A lone tryptophan sits on a strand of the HicB-like antitoxin domain-containing protein from Burkholderia gladioli, offering a binder both a backbone to pair with and a broad ring to lean against. Here a 94-residue minibinder meets that site.

The target sequence is MEYPIYITRLGMHRYHGALPDFPAVQAAGGSYAELHALAARAVITCYDKQARLIPPPTTDMVILQASAFDTGKGIWRFVDIDIGGLRSTSLRVELCLPRQVVHDIDRMAKALGTTRELVVSLMCERGGHPACGVGPDRLAPAALPALPLM

The binder starts as GRLLDIEIEVEIEDDDDGRRRVYRFRERVEVDDDDDDDTRITIKIKFGGRRFTIDIFIGKDNDINVDKPDDVDARTFIRDLGDNRFRIIIRINL

Backbone model:
């Protein structure tokens, strides 16, 4: 899966790369090929065998251009990261969901060209609130009103 | 050397009058990895009576660098399309 990387040239053979979708990951290398390999490895190291949600790539150039990553002194490129090969501590579960919830998940998956699983993971990450989880968060009653209509 | 096929798109928008124009170029260049000098592509554009020069440098391992005009807000995107094909998008706001 291709993720954006902002590359700044610091010297003849010194490149720095930052990834908006993985803000804790930075890489430095002597060529674009080395930089891309180091960036991809760093993402894999941070996420392999971890209970972290893997964010989808930010591909909208307007959003990337407006981000704090784009100083104007570098360039945007894209790095292929094999997130499908990551071994997460995932569980297989079976859920009984309202028909409308399943329909909304399927509609989003179709619009994004992706799977139900990734749509659910994205909603949990972007929401940052208990209503987006697979089950209710026992910390916040307000999560229940968000599930059926938000 | 290796033969590269490079698609270049330059979008210029003038925030003062709302004019927007897109310039498209396609360059086919041969790059010799045994040559220490970068391969250079020069793009010259005229917009609103003003001239813009953009230099694209291609080094070893398809290390592509873009020299943008000093006096403009320019943002650069590069996509590798595979098979030695690249798309370069440069957005300029005036």
């Amino acid at each position: 899966m291709e993720y954006p990387i902002y590359i700044t040239r610091l010297g003849m053979h010194r490149y720095h790369g930052a990834l908006p979708d993985f803000p804790a990951v930075q890489a430095a290398g002597g060529s674009y090929a080395e930089l891309h390999a180091l960036a991809a490895r760093a993402v894999i190291t941070c996420y392999d065998k971890q209970a972290r949600l893997i964010p989808p790539p930010t591909t909208d150039m307007v959003i990337l251009q407006a981000s704090a990553f784009d100083t104007g002194k570098g360039i945007w490129r894209f790095v292929d990261i094999d997130i499908g090969g990551l071994r997460s501590t995932s569980l297989r579960v079976e859920l009984c969901l309202p028909r409308q919830v399943v329909h909304d998940i399927d509609r989003m998956a179709k619009a994004l060209g992706t799977t139900r699983e990734l749509v659910v993971s994205l909603m949990c990450e972007r929401g940052g609130h208990p209503a987006c989880g697979v089950g209710p968060d026992r910390l916040a009653p307000a999560a229940l009103p968000a599930l059926p209509l938000m | 050397g290796r033969l590269l096929d490079i698609e270049i798109e330059v979008e210029i928008e003038d925030d003062d009058d709302g004019r927007r124009r897109v310039y498209r170029f396609r360059e086919r260049v041969e790059v010799d990895d045994d040559d220490d000098d970068d391969t250079r592509i020069t793009i010259k554009i005229k917009f609103g009576g003003r001239r813009f020069t953009i230099d694209i440098f291609i080094g070893k391992d398809n290390d592509i660098n873009v020299d943008k005009p000093d006096d403009v807000d320019a943002r650069t995107f590069i996509r590798d399309l595979g098979d030695n094909r690249f798309r370069i998008i440069i957005r300029i706001n005036l």

Every structure here is predicted, and each verdict on binding comes from a computed assessment of that structure rather than a measurement.

What do R51E and N65H do to the starting binder? Together they are predicted to be advantageous, and this mutant becomes the working design. Position 51 has no lasting target contact. On binder strand 5, His65 gives up a hydrogen bond to target Tyr32 and grazes Arg9, while binder Asp63 shifts from target Ser31 and Tyr32 to Tyr15. Neither replacement can be credited alone.

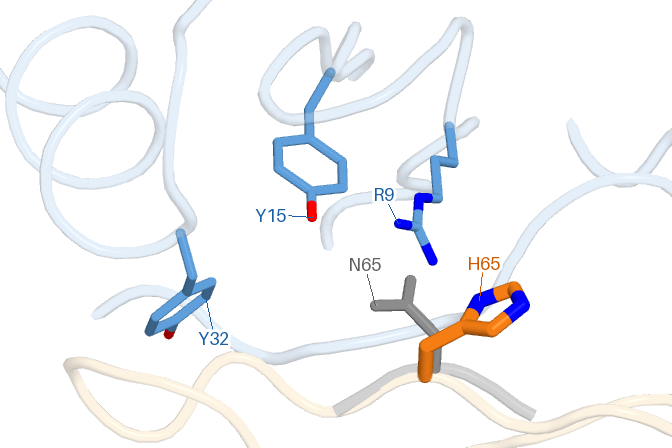
N65H near target Arg9, Tyr15 and Tyr32, with the old side chain gray, the new one orange and target residues blue. Here and below, any dashes link polar atoms that lie close in one sampled model; the text counts only contacts that most of the models share.

How do F77L and R79W fare on strand 6? They are predicted to be severely damaging and are dropped. In the working design, Phe77 rests against target Met61, Leu64 and Trp76, while binder Arg79 forms a salt bridge with target Glu2. The mutant cannot be placed reliably, so its contacts are unknown.

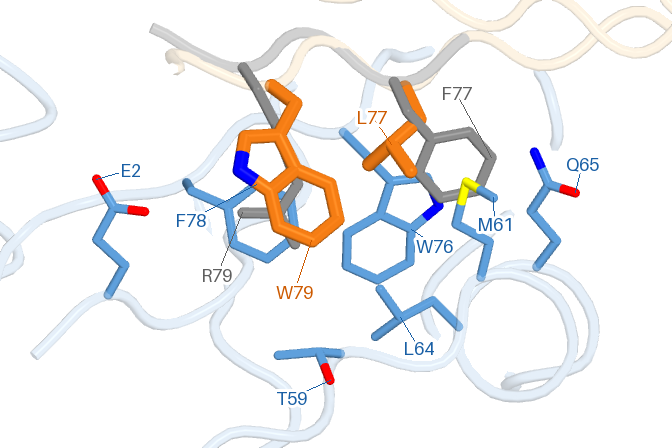
F77L and R79W, with target residues including Glu2, Met61, Trp76 and Phe78.

What about N62E, R75Q, F77W and D80R together? The prediction is heavily damaging, and the working design stands. The set alters both the binder's nonpolar contact at Phe77 and its Arg75, which pairs with target Asp70. With no trustworthy model of the complex, the cause stays open.

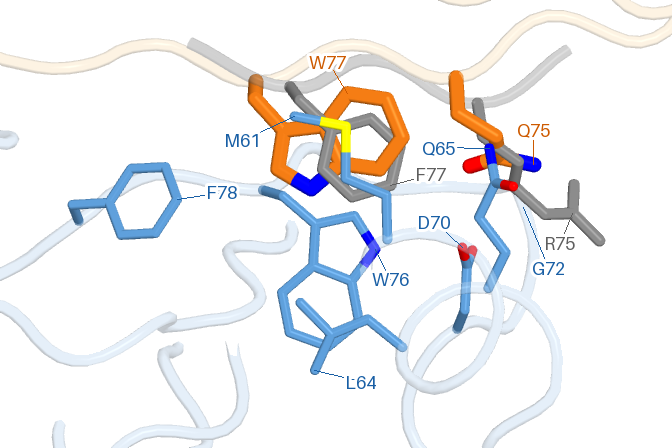
F77W and R75Q, with target residues including Met61, Asp70 and Trp76.

And F77W alone? It is predicted to be damaging, though less so, and Phe77 stays. Tryptophan keeps target Met61 and Trp76 but loses Leu64, suggesting that the larger ring sits less comfortably between the target's helix and strand.

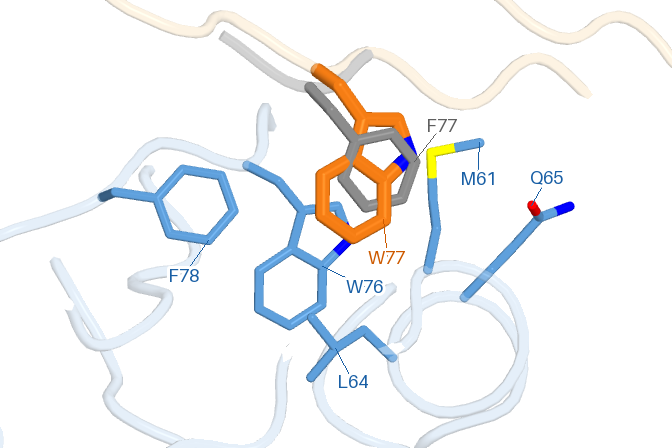
F77W among target Met61, Leu64, Gln65, Trp76 and Phe78.

What does K44P do in strand 3? This replacement is predicted to be advantageous and is kept. Neither lysine nor proline makes steady contact with the target, so the contacts do not explain the gain.

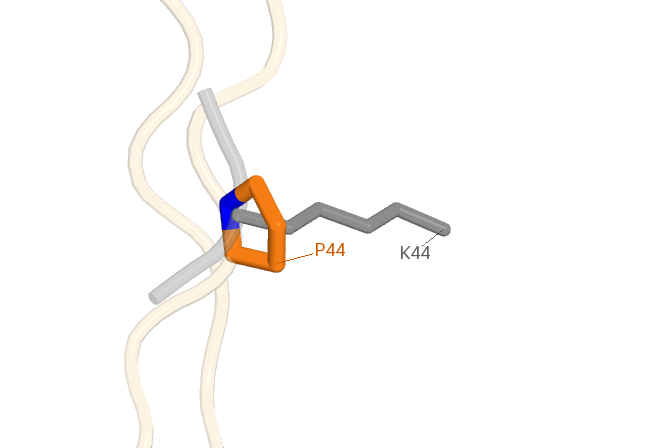
K44P, with no target residue near enough to draw.

How do D61H, R79Q and R91M turn out? The trio is modelled as strongly damaging and is set aside. Binder position 61 leaves target Ser31, and Met91 lies against target Met61 and Gln65 without arginine's hydrogen bond. Binder Gln79 still touches target Phe78 but cannot form the salt bridge to Glu2, plausibly part of the cost.

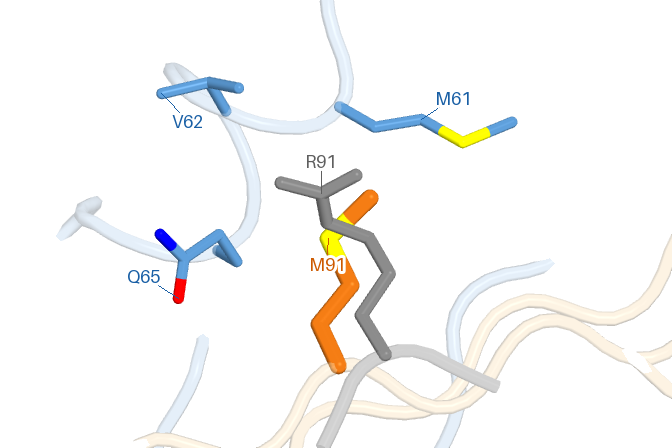
R91M beside target Met61, Val62 and Gln65.

What follows from N62D and I78V? The pair is predicted to be tolerated, leaving the working design unchanged. Position 62 keeps its backbone hydrogen bond to target Arg77, and position 78 still pairs with the backbone of target Trp76. Bonds of this kind can survive a change of side chain.

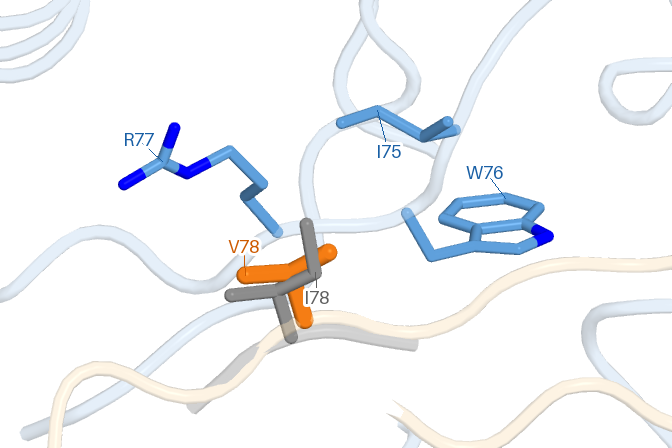
I78V beside target Ile75, Trp76 and Arg77.

What if N62D and I78V come with D15K and D63N? Now the prediction is advantageous, and all four are adopted. Binder Asn63 trades a hydrogen bond with target Tyr15 for one to the backbone of Tyr32, while binder Ile64 and Val66 settle onto target Ile75. Better seating of strand 5 may be the reason, though binder Lys15, off the interface, could also contribute.

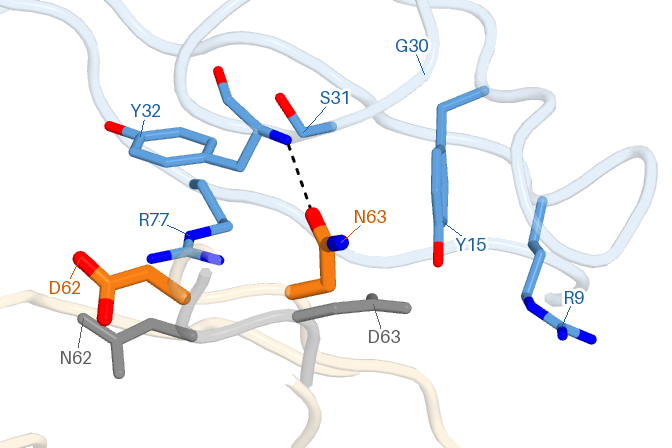
D63N and N62D, with target residues including Tyr15, Ser31, Tyr32 and Arg77.

Where do D62Y, N63H, I64R and R75A lead? They are predicted to be tolerated but are not carried forward. The binder loses its hydrogen bonds to target Arg77 and Tyr32 and its salt bridge to Asp70. In return, His63 meets target Arg9, and binder Arg91 adds a backbone hydrogen bond with target Gln65. The contacts do not readily explain why so much loss costs so little.

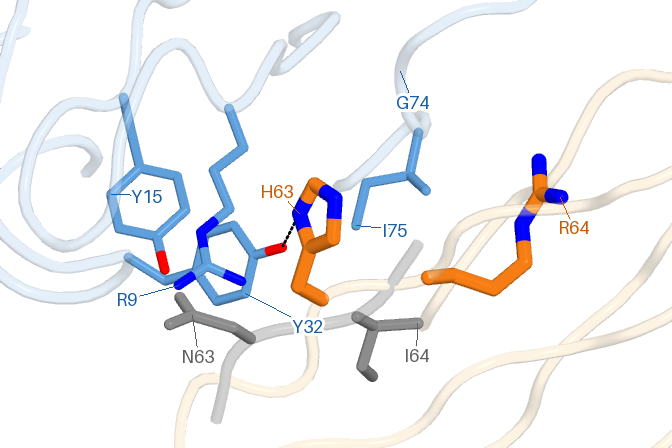
N63H and I64R near target Arg9, Tyr15, Tyr32 and Ile75, with the old binder laid onto the new pose.

What is the effect of D38E and T53N? This mutant is predicted to be tolerated, with no real change, and is not kept. Both positions, in a loop and strand 4 respectively, lack steady target contacts before and after.

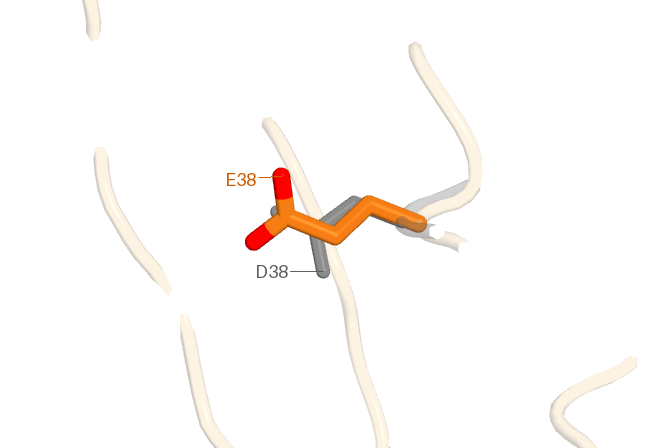
D38E, with no target residue within drawing range.

How does the binder take N63F and F77Y? The computed effect is very damaging, so both are discarded. Phe63 lies against target Arg9 and Tyr15 but cannot hydrogen-bond to Tyr32, and strand 5 loses its hold on target Ile75. Binder Tyr77 gains a hydrogen bond to the backbone of target Met61, so a new bond is no guarantee of a better design.

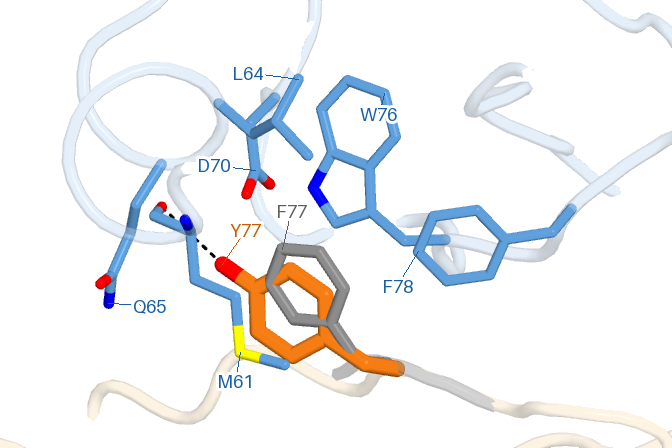
F77Y, with target residues including Met61, Leu64 and Trp76.

What happens with R75M, F77H and F86E? These are predicted to be highly damaging, and none is retained. Binder Glu86 gains a salt bridge to target Arg77, but Met75 forfeits the one to target Asp70. The smaller, more polar His77 no longer reaches target Leu64 or Gln65, which may loosen packing along that helix.

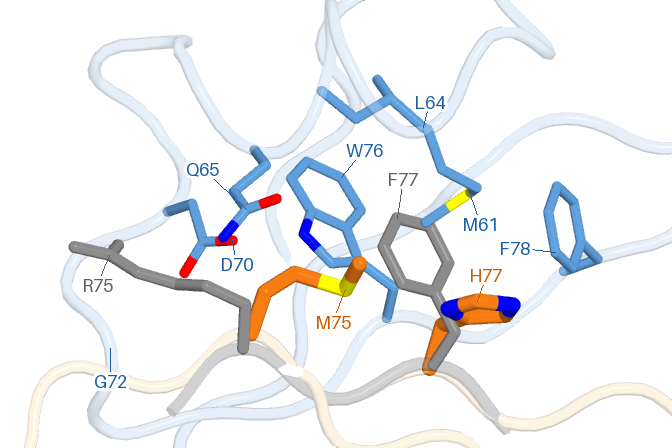
R75M and F77H, with target residues including Leu64, Gln65, Asp70 and Trp76.

What does R75Q do by itself? It is predicted to be severely damaging, so Arg75 remains. Glutamine still touches target Gln65 and Asp70, but loses Gly72 along with the salt bridge and backbone hydrogen bond to Asp70. Those interactions probably matter here, although alanine was tolerated earlier, perhaps because its accompanying replacements rearranged the interface.

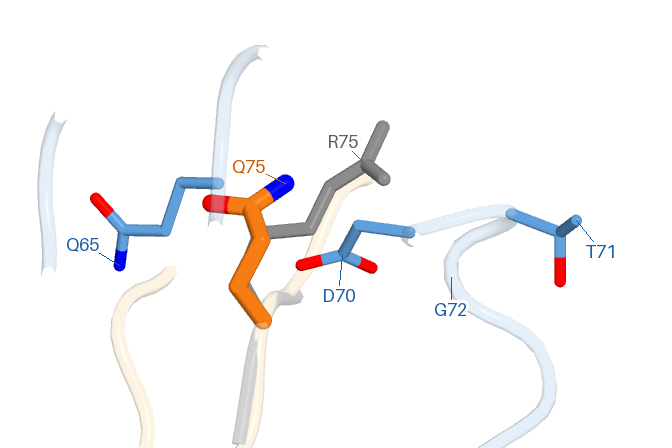
R75Q beside target Gln65, Asp70, Thr71 and Gly72.

How about L4V, Y23E, D37E and D38E? The prediction is advantageous, and the set enters the working design. Only Glu38 reaches the target, brushing Arg9 and Tyr15. An acid near arginine could help, but D38E brought no gain earlier alongside T53N, so the contacts explain little.

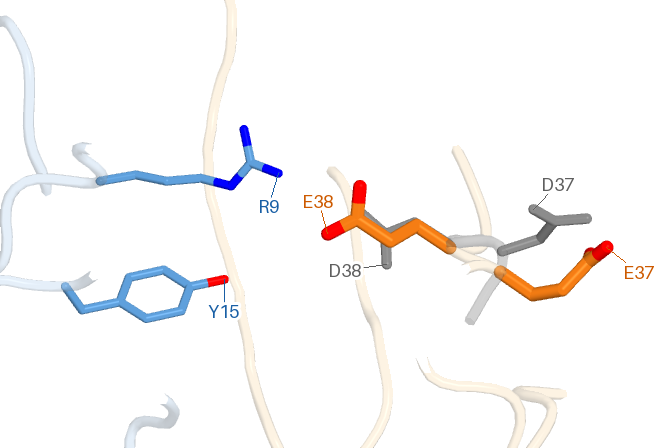
D38E and D37E near target Arg9 and Tyr15.

What comes of I64V, R75D, F77L and F86L? The combination is predicted to be strongly damaging and is left behind. Binder Asp75 puts a negative charge beside target Asp70, probably turning attraction into repulsion. Leu77 touches target Phe78 but loses Leu64 and Gln65, and binder Ile89 and Arg91 both lose target Met61.

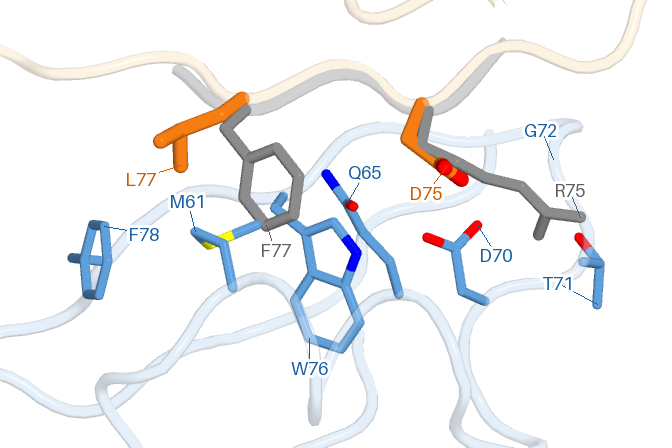
F77L and R75D, with target residues including Met61, Asp70, Trp76 and Phe78.

Where do D35E, N63H, F77V and R91K leave things? They are modelled as tolerated, and the working design stays as it is. Val77 keeps target Met61 and Trp76 and adds Phe78 while losing Leu64 and Gln65, and binder Lys91 only skims Gln65. Binder His63 hydrogen-bonds to the backbones of target Gly30 and Tyr32, which may offset the thinner packing.

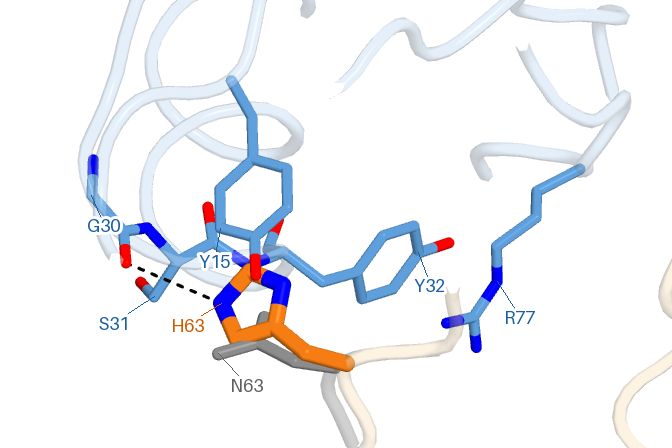
N63H among target Tyr15, Gly30, Ser31, Tyr32 and Arg77.

What does N63Y do alone? Tyrosine is predicted to be damaging here, and Asn63 is retained. The ring gains a hydrogen bond to target Arg9 but gives up the backbone of Tyr32, while binder Ile64 and Val66 come off target Ile75. As with phenylalanine, a large ring seems to unseat strand 5.

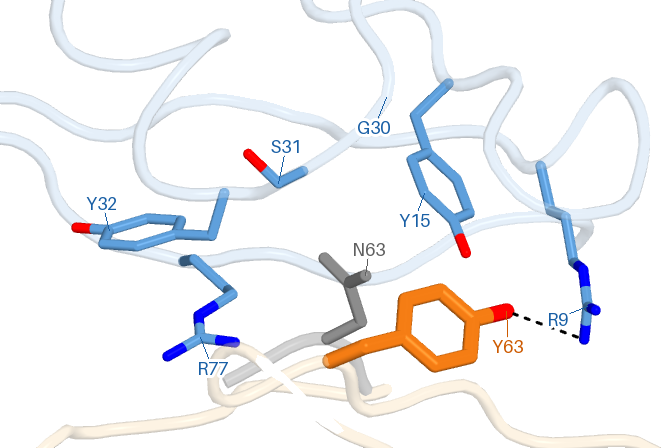
N63Y, with target residues including Arg9, Tyr15 and Tyr32.

How do D35T, F86L and R91F fare? They are predicted to be advantageous and are kept. Positions 35 and 86 shed faint contacts with target His13 and Arg77. On strand 7, Phe91 exchanges arginine's hydrogen bond for packing against target Gln65 and stays on Met61, a natural partner for an aromatic ring. Binder Asp61 also pairs backbones with target Ala33, so the gain may have several sources.

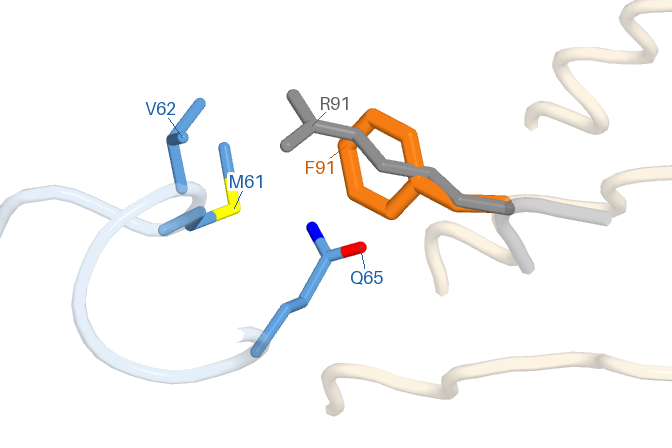
R91F beside target Met61, Val62 and Gln65.

That mutant is the best design overall, with a confidently modelled interface and predicted binding far better than at the start. Its sequence is GRLVDIEIEVEIEDKDDGRRRVERFRERVEVDDDTDEETRITIPIKFGGREFTIDIFIGKDDNIHVDKPDDVDARTFVRDLGDNRLRIIIFINL

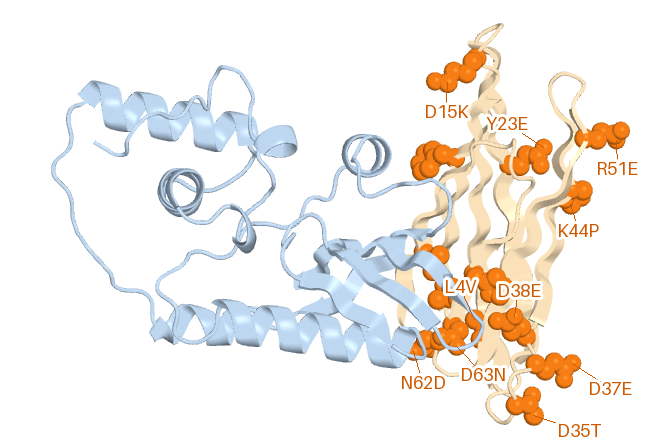
The whole final complex, with the target pale blue, the binder pale orange and side chains that differ from the start as orange spheres.

The predictions favor a binder whose strand 6 pairs with the backbone of target Trp76 through positions 76 and 78, where threonine at the first and valine or isoleucine at the second serve. Binder Phe77 covers the patch around target Met61, Leu64 and Trp76, supported by nonpolar Ile89 and Phe91. On either side, binder Arg75 and Arg79 answer the negative charges of target Asp70 and Glu2. Along strand 5, the favored pattern is a modest polar side chain at 63 that reaches the backbone of target Tyr32, with aliphatic residues at 64 and 66 against target Ile75.

The clearest things to avoid in the binder are tryptophan at 77, tyrosine at 63 and glutamine at 75, each predicted to be damaging alone. An acid at 75 and the loss of arginine at 79 also look unfavorable, though they appear only in combinations. Alanine at 75 and valine at 77 pass in particular company, so these preferences depend on the rest of the interface.